# Design review: a minibinder for a Rhizoclosmatium globosum protein

The target is the thiamine-binding protein domain-containing protein from Rhizoclosmatium globosum.

Target sequence: MLTVADFTLSPMGVGPSVSSYIALVKQVLDTQCPLLKVEYTMHSNGTNLTGEWDAVLEVVKQCRDVVHVQGGVARVGCSVSMWTSE

Starting binder: GKKILIIIDEEDAPYQPPDDNGNYKGLSNRVEVEDLSSDEDLERVRKELRKRLKNYSPKKQKKAIDQVISVLEGLSGFDYLEVRIPLN

Predicted starting complex, target first:
Amino acid sequence: MLTVADFTLSPMGVGPSVSSYIALVKQVLDTQCPLLKVEYTMHSNGTNLTGEWDAVLEVVKQCRDVVHVQGGVARVGCSVSMWTSE
Amino acid sequence: GKKILIIIDEEDAPYQPPDDNGNYKGLSNRVEVEDLSSDEDLERVRKELRKRLKNYSPKKQKKAIDQVISVLEGLSGFDYLEVRIPLN
């Protein structure tokens, strides 16, 4: 099922810098999107994804995980919109 | 606990910001869930969505509910999750 999604992460509480976790997210997108056959575009208010439904969700999950684990952000929120062509 | 906001858009439109009072257009399709951590919580979401979508065909209703549940299961790690899925 071809899916278009847009998501925005909201690190909650305190982050040392917005640019630091955005760089972690970009590294995940660069490494994982080709493996999962997902296309991505980062923009000023979030990230657009195109791919299979489950692959798109896995990308969003990994972006959250890197911010939480490697970025040291205790609480992470997300806003996501999902569209399918079915 | 975790706070989940589910928005099912009756039109296939891009995301729109809330109004000046924080309200979203089409709020009758909005479901708020707190502390989503168990299969009982997911079944509660299914029941609520069936109520909110009762005027749609069974096919559209099933598709929307299954997609929401899939997102909630796949993205269970977030402390706040807003999910928008268009429905026509």

All structures and outcomes here are computed predictions, untested by experiment.

## 1. D12E and L75M

The starting binder is the first template, meaning the best design so far. Its loop residue Asp12 has no stable target contact, while Leu75 in helix 2 rests against target Leu57, Val60 and Lys61. The variant's predicted interaction loses much strength against the template. Met75 trades target Lys61 for Val80, and binder Phe78 loses target Val60, so the flexible methionine may disturb nearby packing.

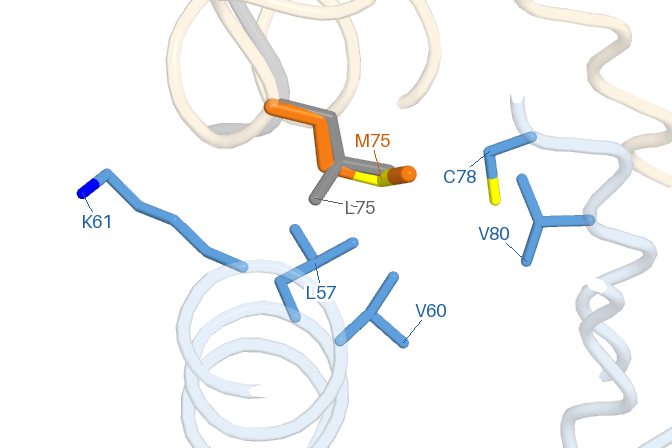
L75M beside target Leu57, Val60, Lys61 and Val80, with the old side chain gray, the new one orange and target residues blue. Throughout, dashed lines are the polar contacts of just the one model drawn; some don't hold up in repeat predictions, and the text doesn't count them.

## 2. G77E and V83W

The backbone of binder loop residue Gly77 hydrogen-bonds to target Arg64, and Val83 in strand 3 touches target Val80. These changes are predicted to hurt binding badly. The variant cannot be placed reliably on the target, so contacts offer no explanation.

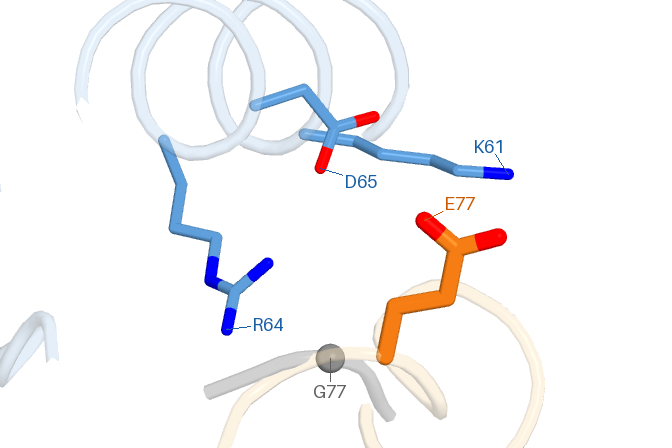
G77E near target Lys61, Arg64 and Asp65.

## 3. D12L and L75F

Binder Asp12 lacks a steady partner, whereas Leu75 meets target Leu57, Val60 and Lys61. The variant's modelled engagement likely fades sharply. No dependable bound arrangement emerges, and neither change can be singled out.

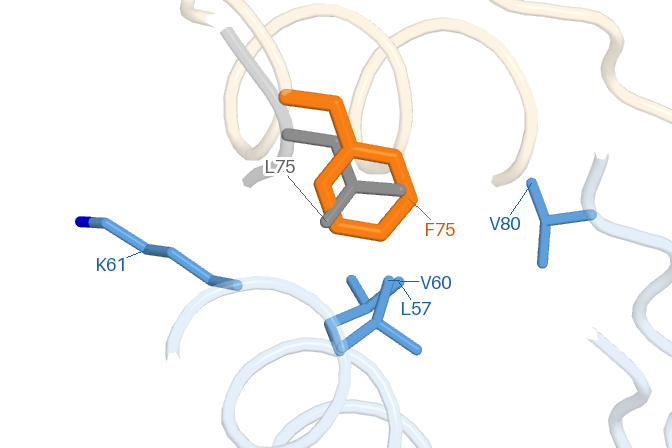
L75F among target Leu57, Val60, Lys61 and Val80.

## 4. V71H and R84Q

Val71 in binder helix 2 touches target Trp53 and Leu57. Arg84 in strand 3 pairs its backbone with target Val80 and Met82 and leans on Ser81. In this binder, the changes greatly reduce predicted binding. The new contacts are uncertain, though a polar histidine may suit that hydrophobic patch poorly.

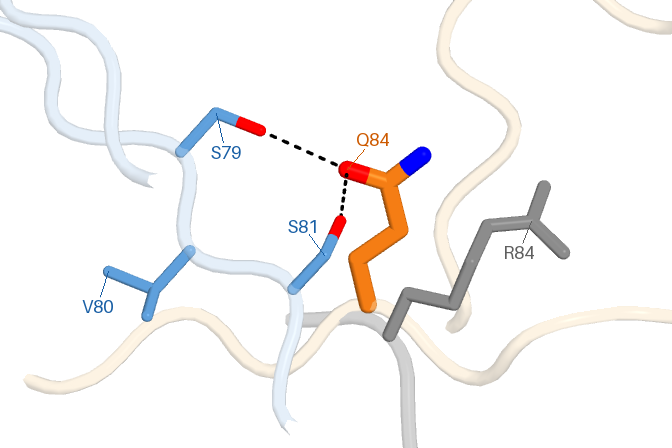
R84Q beside target Ser79, Val80 and Ser81.

## 5. L81F and R84Y

On binder strand 3, Leu81 touches target Cys78 and Arg84 lies along target Val80 to Met82. The model suggests that these changes leave affinity far lower than before. Both aromatics keep those contacts, but binder Asp79 loses a hydrogen bond to target Val76 and binder Tyr80 meets target Gly77. The rings may shift the paired strand.

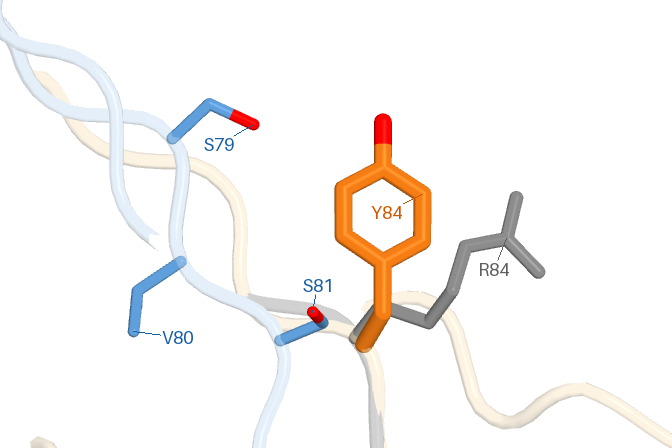
R84Y alongside target Ser79, Val80 and Ser81.

## 6. D9L and G74V

Asp9 in binder strand 1 has no lasting target contact, and Gly74 in helix 2 grazes target Lys61. The variant's predicted interaction gains strength, and it becomes the template. Val74 rests on target Leu57 and Lys61, although binder Ser70 loses its packing against target Trp53. The added hydrophobic contact may help, as might Leu9 acting within the binder.

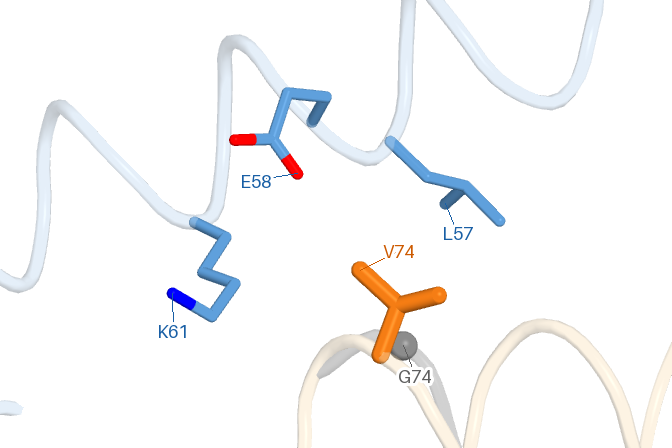
G74V facing target Leu57, Glu58 and Lys61.

## 7. Y15F and S28V

Neither Tyr15, in a binder loop, nor Ser28, in strand 2, steadily contacts the target. The changes are predicted to help binding, and both join the template. Phe15 reaches target Asp6 and Ser81, while Val28 stays off the interface. Removing the hydroxyl may let the ring settle, or valine may stabilize its strand.

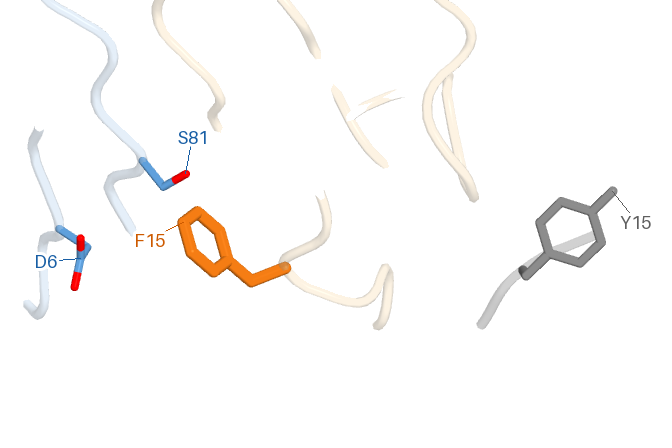
Y15F near target Asp6 and Ser81, with the old binder overlaid on the new pose.

## 8. F78Y and V83W

Binder loop residue Phe78 sits in a pocket of target Leu9, Val60, Arg64, Val76, Gly77 and Cys78. Binder Val83 touches target Val80. The variant's computed engagement likely fades. Tyr78 keeps the pocket and hydrogen-bonds to the target's Val60 backbone, while Trp83 adds target Trp53 and Met82. Crowding, or the cost of burying a hydroxyl, may outweigh these extra contacts.

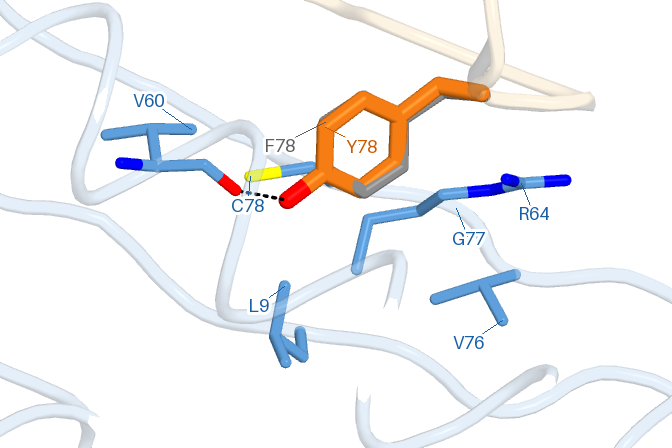
F78Y among target Leu9, Val60, Arg64 and Val76 to Cys78.

## 9. I7Y, L27V, N29G and K47Q

Binder Ile7 (strand 1), Leu27 (loop), Asn29 (strand 2) and Lys47 (helix 1) all lack stable target contacts. Together the changes boost predicted binding, giving a new template. The replacements also stay off the interface, but binder Lys63 gains target Met1 and binder Phe15 leaves target Ser81. The benefit is probably indirect, perhaps through the binder's fold.

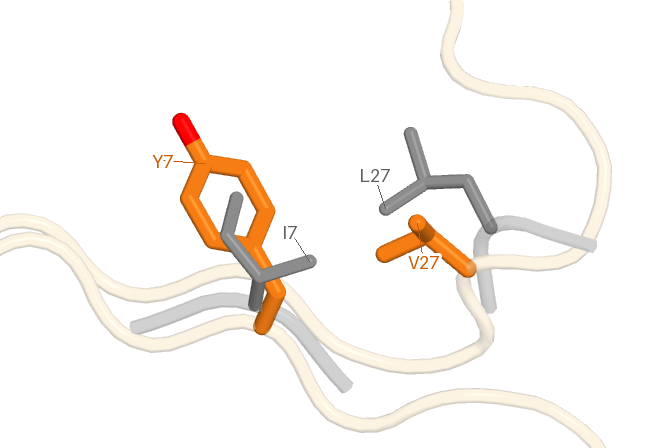
I7Y and L27V, with no target residue near enough to draw.

## 10. V74G and F78Y

Binder Val74 covers target Leu57 and Lys61, and Phe78 fills the pocket beside target Val60. The model suggests that affinity stays about where it was, so the template stands. Gly74 only brushes target Lys61, and Tyr78 again bonds to the target's Val60 backbone. The effects may cancel, or both may be small.

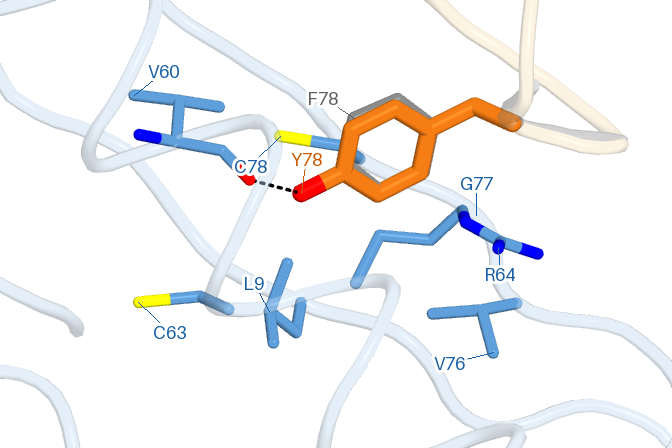
F78Y surrounded by target Leu9, Val60, Cys63, Arg64 and Cys78.

## 11. S70A and E82A

Ser70 in binder helix 2 hydrogen-bonds to target Trp53. Glu82 in strand 3 pairs with target Cys78 and Val80 and touches Ser79. The variant's predicted interaction loses strength. Ala82 preserves the strand contacts, whereas Ala70 merely skims target Trp53 and Leu57. The missing hydrogen bond is a plausible cause, though losing the glutamate may also count.

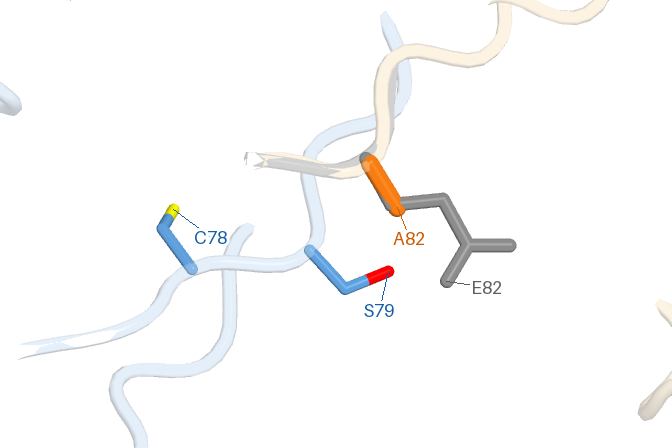
E82A beside target Cys78 and Ser79.

## 12. L75Y and F78M

Binder Leu75 lies on target Leu57, Val60 and Lys61, next to the pocket holding Phe78. These changes are expected to hurt binding. Tyr75 retains its neighbors and bonds to the target's Leu57 backbone, but Met78 touches only target Lys61 and Arg64. Vacating the pocket probably costs more than binder Asp79 gains from a new salt bridge to target Arg64.

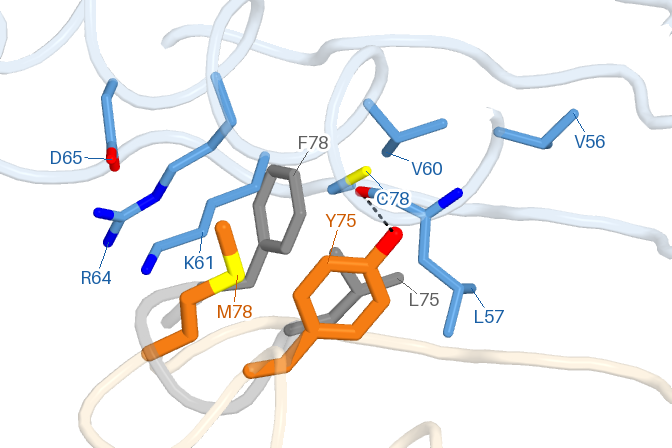
F78M and L75Y near target Leu57, Val60, Lys61 and Arg64.

## 13. F78I and R84Y

Binder Phe78 occupies the pocket, and in this template Arg84 also hydrogen-bonds to target Ser79 and Ser81. The variant's modelled engagement likely fades steeply. Ile78 loses target Leu9, Val60 and Val76, while Tyr84 keeps the backbone pairing without the serine bonds. Either loss could contribute.

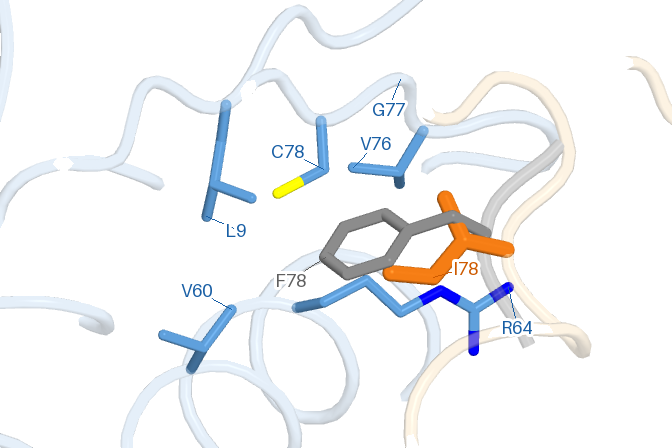
F78I with target Leu9, Val60, Arg64 and Val76 to Cys78.

## 14. Q67M and L75W

In binder helix 2, Gln67 touches target Trp53 and hydrogen-bonds to Thr84, while Leu75 meets target Leu57, Val60 and Lys61. In this binder, the changes do not appreciably alter predicted binding and are not kept. Met67 contacts target Met1, Trp53 and Thr84, and Trp75 extends to target Val80 and Met82. Losses may offset these gains: binder Ser70 no longer bonds to target Trp53, and binder Val71 leaves target Leu57.

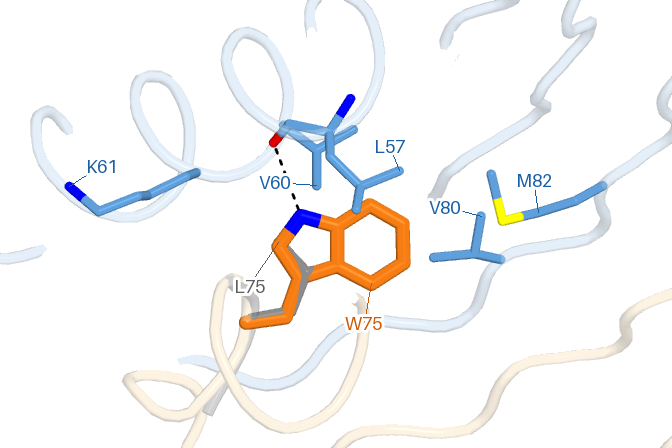
L75W among target Leu57, Val60, Lys61, Val80 and Met82.

## 15. S70F and E82Q

Binder Ser70 bonds to target Trp53, and Glu82 touches target Ser79 from the paired strand. The model suggests that these changes leave affinity lower than before. Gln82 stays paired but loses that serine. Phe70 covers target Trp53, Asp54 and Leu57 without the hydrogen bond, and binder Val71 and Leu75 both lose target Leu57, suggesting that the ring displaces its neighbors.

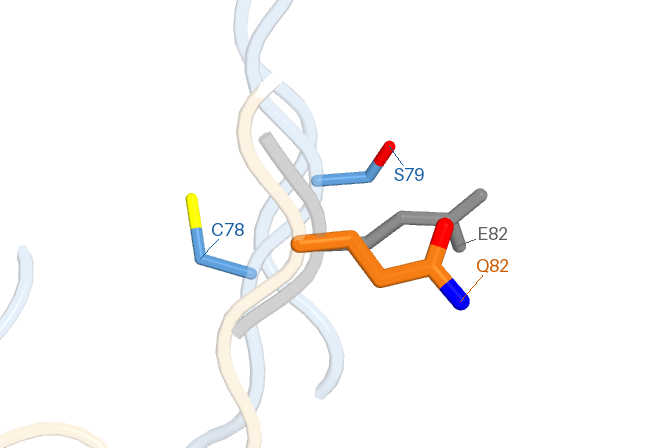
E82Q next to target Cys78 and Ser79.

## 16. V27L and S70D

Binder Val27 has no steady target partner, while Ser70 bonds to target Trp53. The variant's predicted interaction roughly keeps the strength of the template, which stays. Leu27 remains off the interface. Asp70 preserves the bond and adds packing against the tryptophan, perhaps balanced by repulsion from target Asp54 and by binder Val71 losing target Leu57.

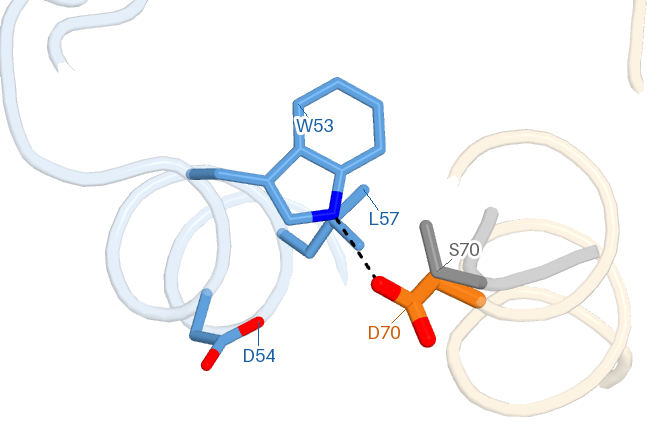
S70D beside target Trp53, Asp54 and Leu57.

## 17. V74Q and G77E

Binder Val74 contacts target Leu57 and Lys61, and the backbone of binder Gly77 bonds to target Arg64. The changes are about neutral for predicted binding and are not adopted. Gln74 keeps target Leu57 and hydrogen-bonds to Asp54. Glu77 forms a salt bridge with target Arg64, but the like charge of neighboring Asp65 may cancel the benefit.

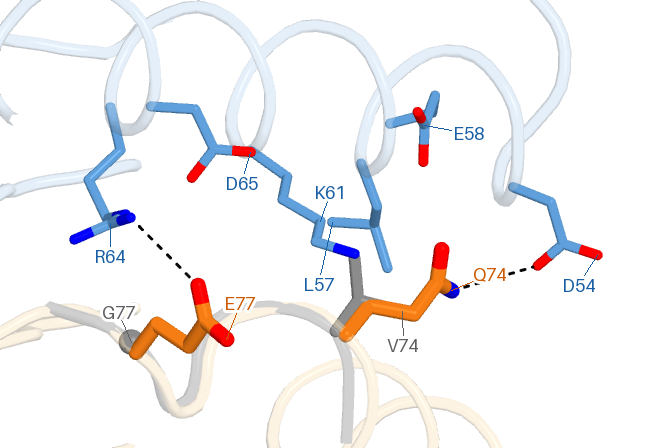
V74Q and G77E along target Asp54, Leu57, Lys61, Arg64 and Asp65.

## 18. F78L and L81N

Binder Phe78 fills the pocket, and Leu81 rests on target Cys78. The variant's computed engagement likely falls far below the template's. Leu78 retains only target Arg64, Asn81 scarcely reaches target Cys78, and binder Asp79 loses backbone pairing with target Val76. Reduced hydrophobic packing probably loosens this end of the strand.

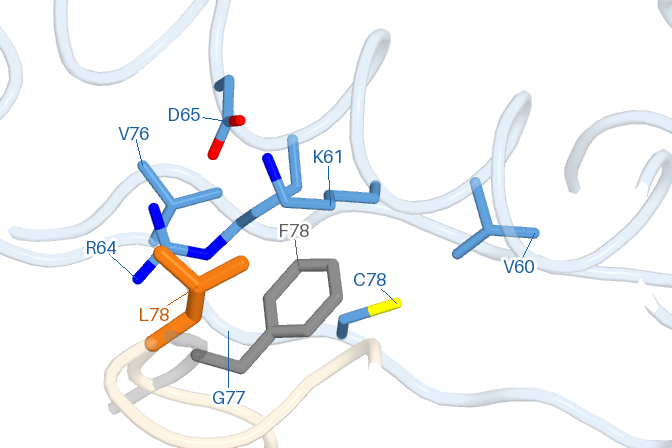
F78L near target Val60, Arg64 and Val76 to Cys78.

## 19. S70I, F78M, E82V and N88L

Binder Ser70 bonds to target Trp53, Phe78 fills the pocket, Glu82 pairs with the target strand, and terminal Asn88 bonds to the target's Thr84 backbone. Together the changes greatly reduce predicted binding. Val82 stays paired, but Ile70 and Leu88 lose their hydrogen bonds, and Met78 touches only target Arg64 and Cys78. Poor pocket filling is again a likely contributor.

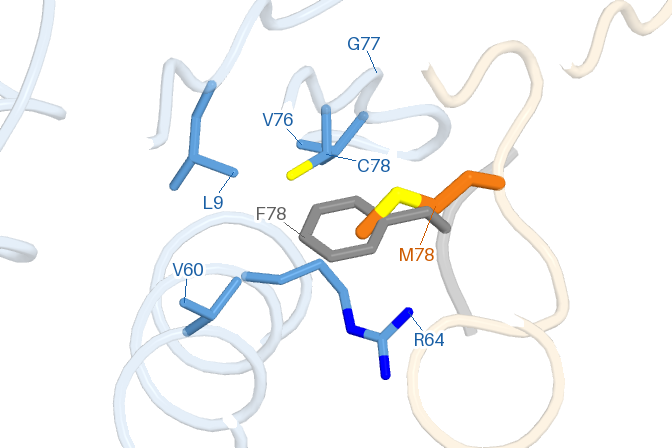
F78M with target Leu9, Val60, Arg64 and Val76 to Cys78.

## The best design and what the target favors

Variant 9 is the best overall, with predicted binding far better than the start. It carries I7Y, D9L, Y15F, L27V, S28V, N29G, K47Q and G74V.

Final binder: GKKILIYILEEDAPFQPPDDNGNYKGVVGRVEVEDLSSDEDLERVRQELRKRLKNYSPKKQKKAIDQVISVLEVLSGFDYLEVRIPLN

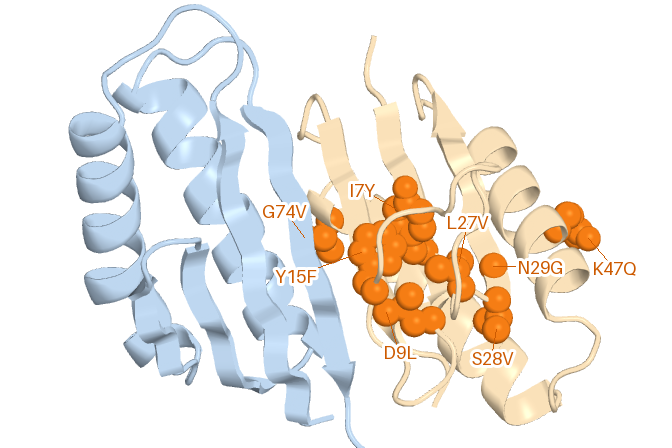
The final complex, with the target pale blue, the binder pale orange and side chains that differ from the start as orange spheres.

The predictions favor a binder whose Asp79 to Arg84 segment pairs backbone to backbone with target Val76 to Met82, with an aromatic ring at binder position 78 filling the pocket by target Leu9 and Val60. Phenylalanine fits, and tyrosine keeps the contacts without clear benefit. Methionine, isoleucine and leucine fill it poorly and appear only in weaker variants, always alongside other changes. On the binder strand, the results support keeping aliphatic Leu81 and Val83, and Arg84 for its bonds to the target serines; every variant with an aromatic at these positions fares worse.

Along binder helix 2, the predictions favor a small hydrogen-bonding residue at position 70 facing target Trp53, and compact hydrophobic side chains at 71, 74 and 75 around target Leu57, with 74 apparently tolerant. Variants that add bulk here, or acids near target Asp54 and Asp65, bring no gain. Most retained changes lack steady target contacts, so the predictions also appear to reward tuning the fold behind an intact interface.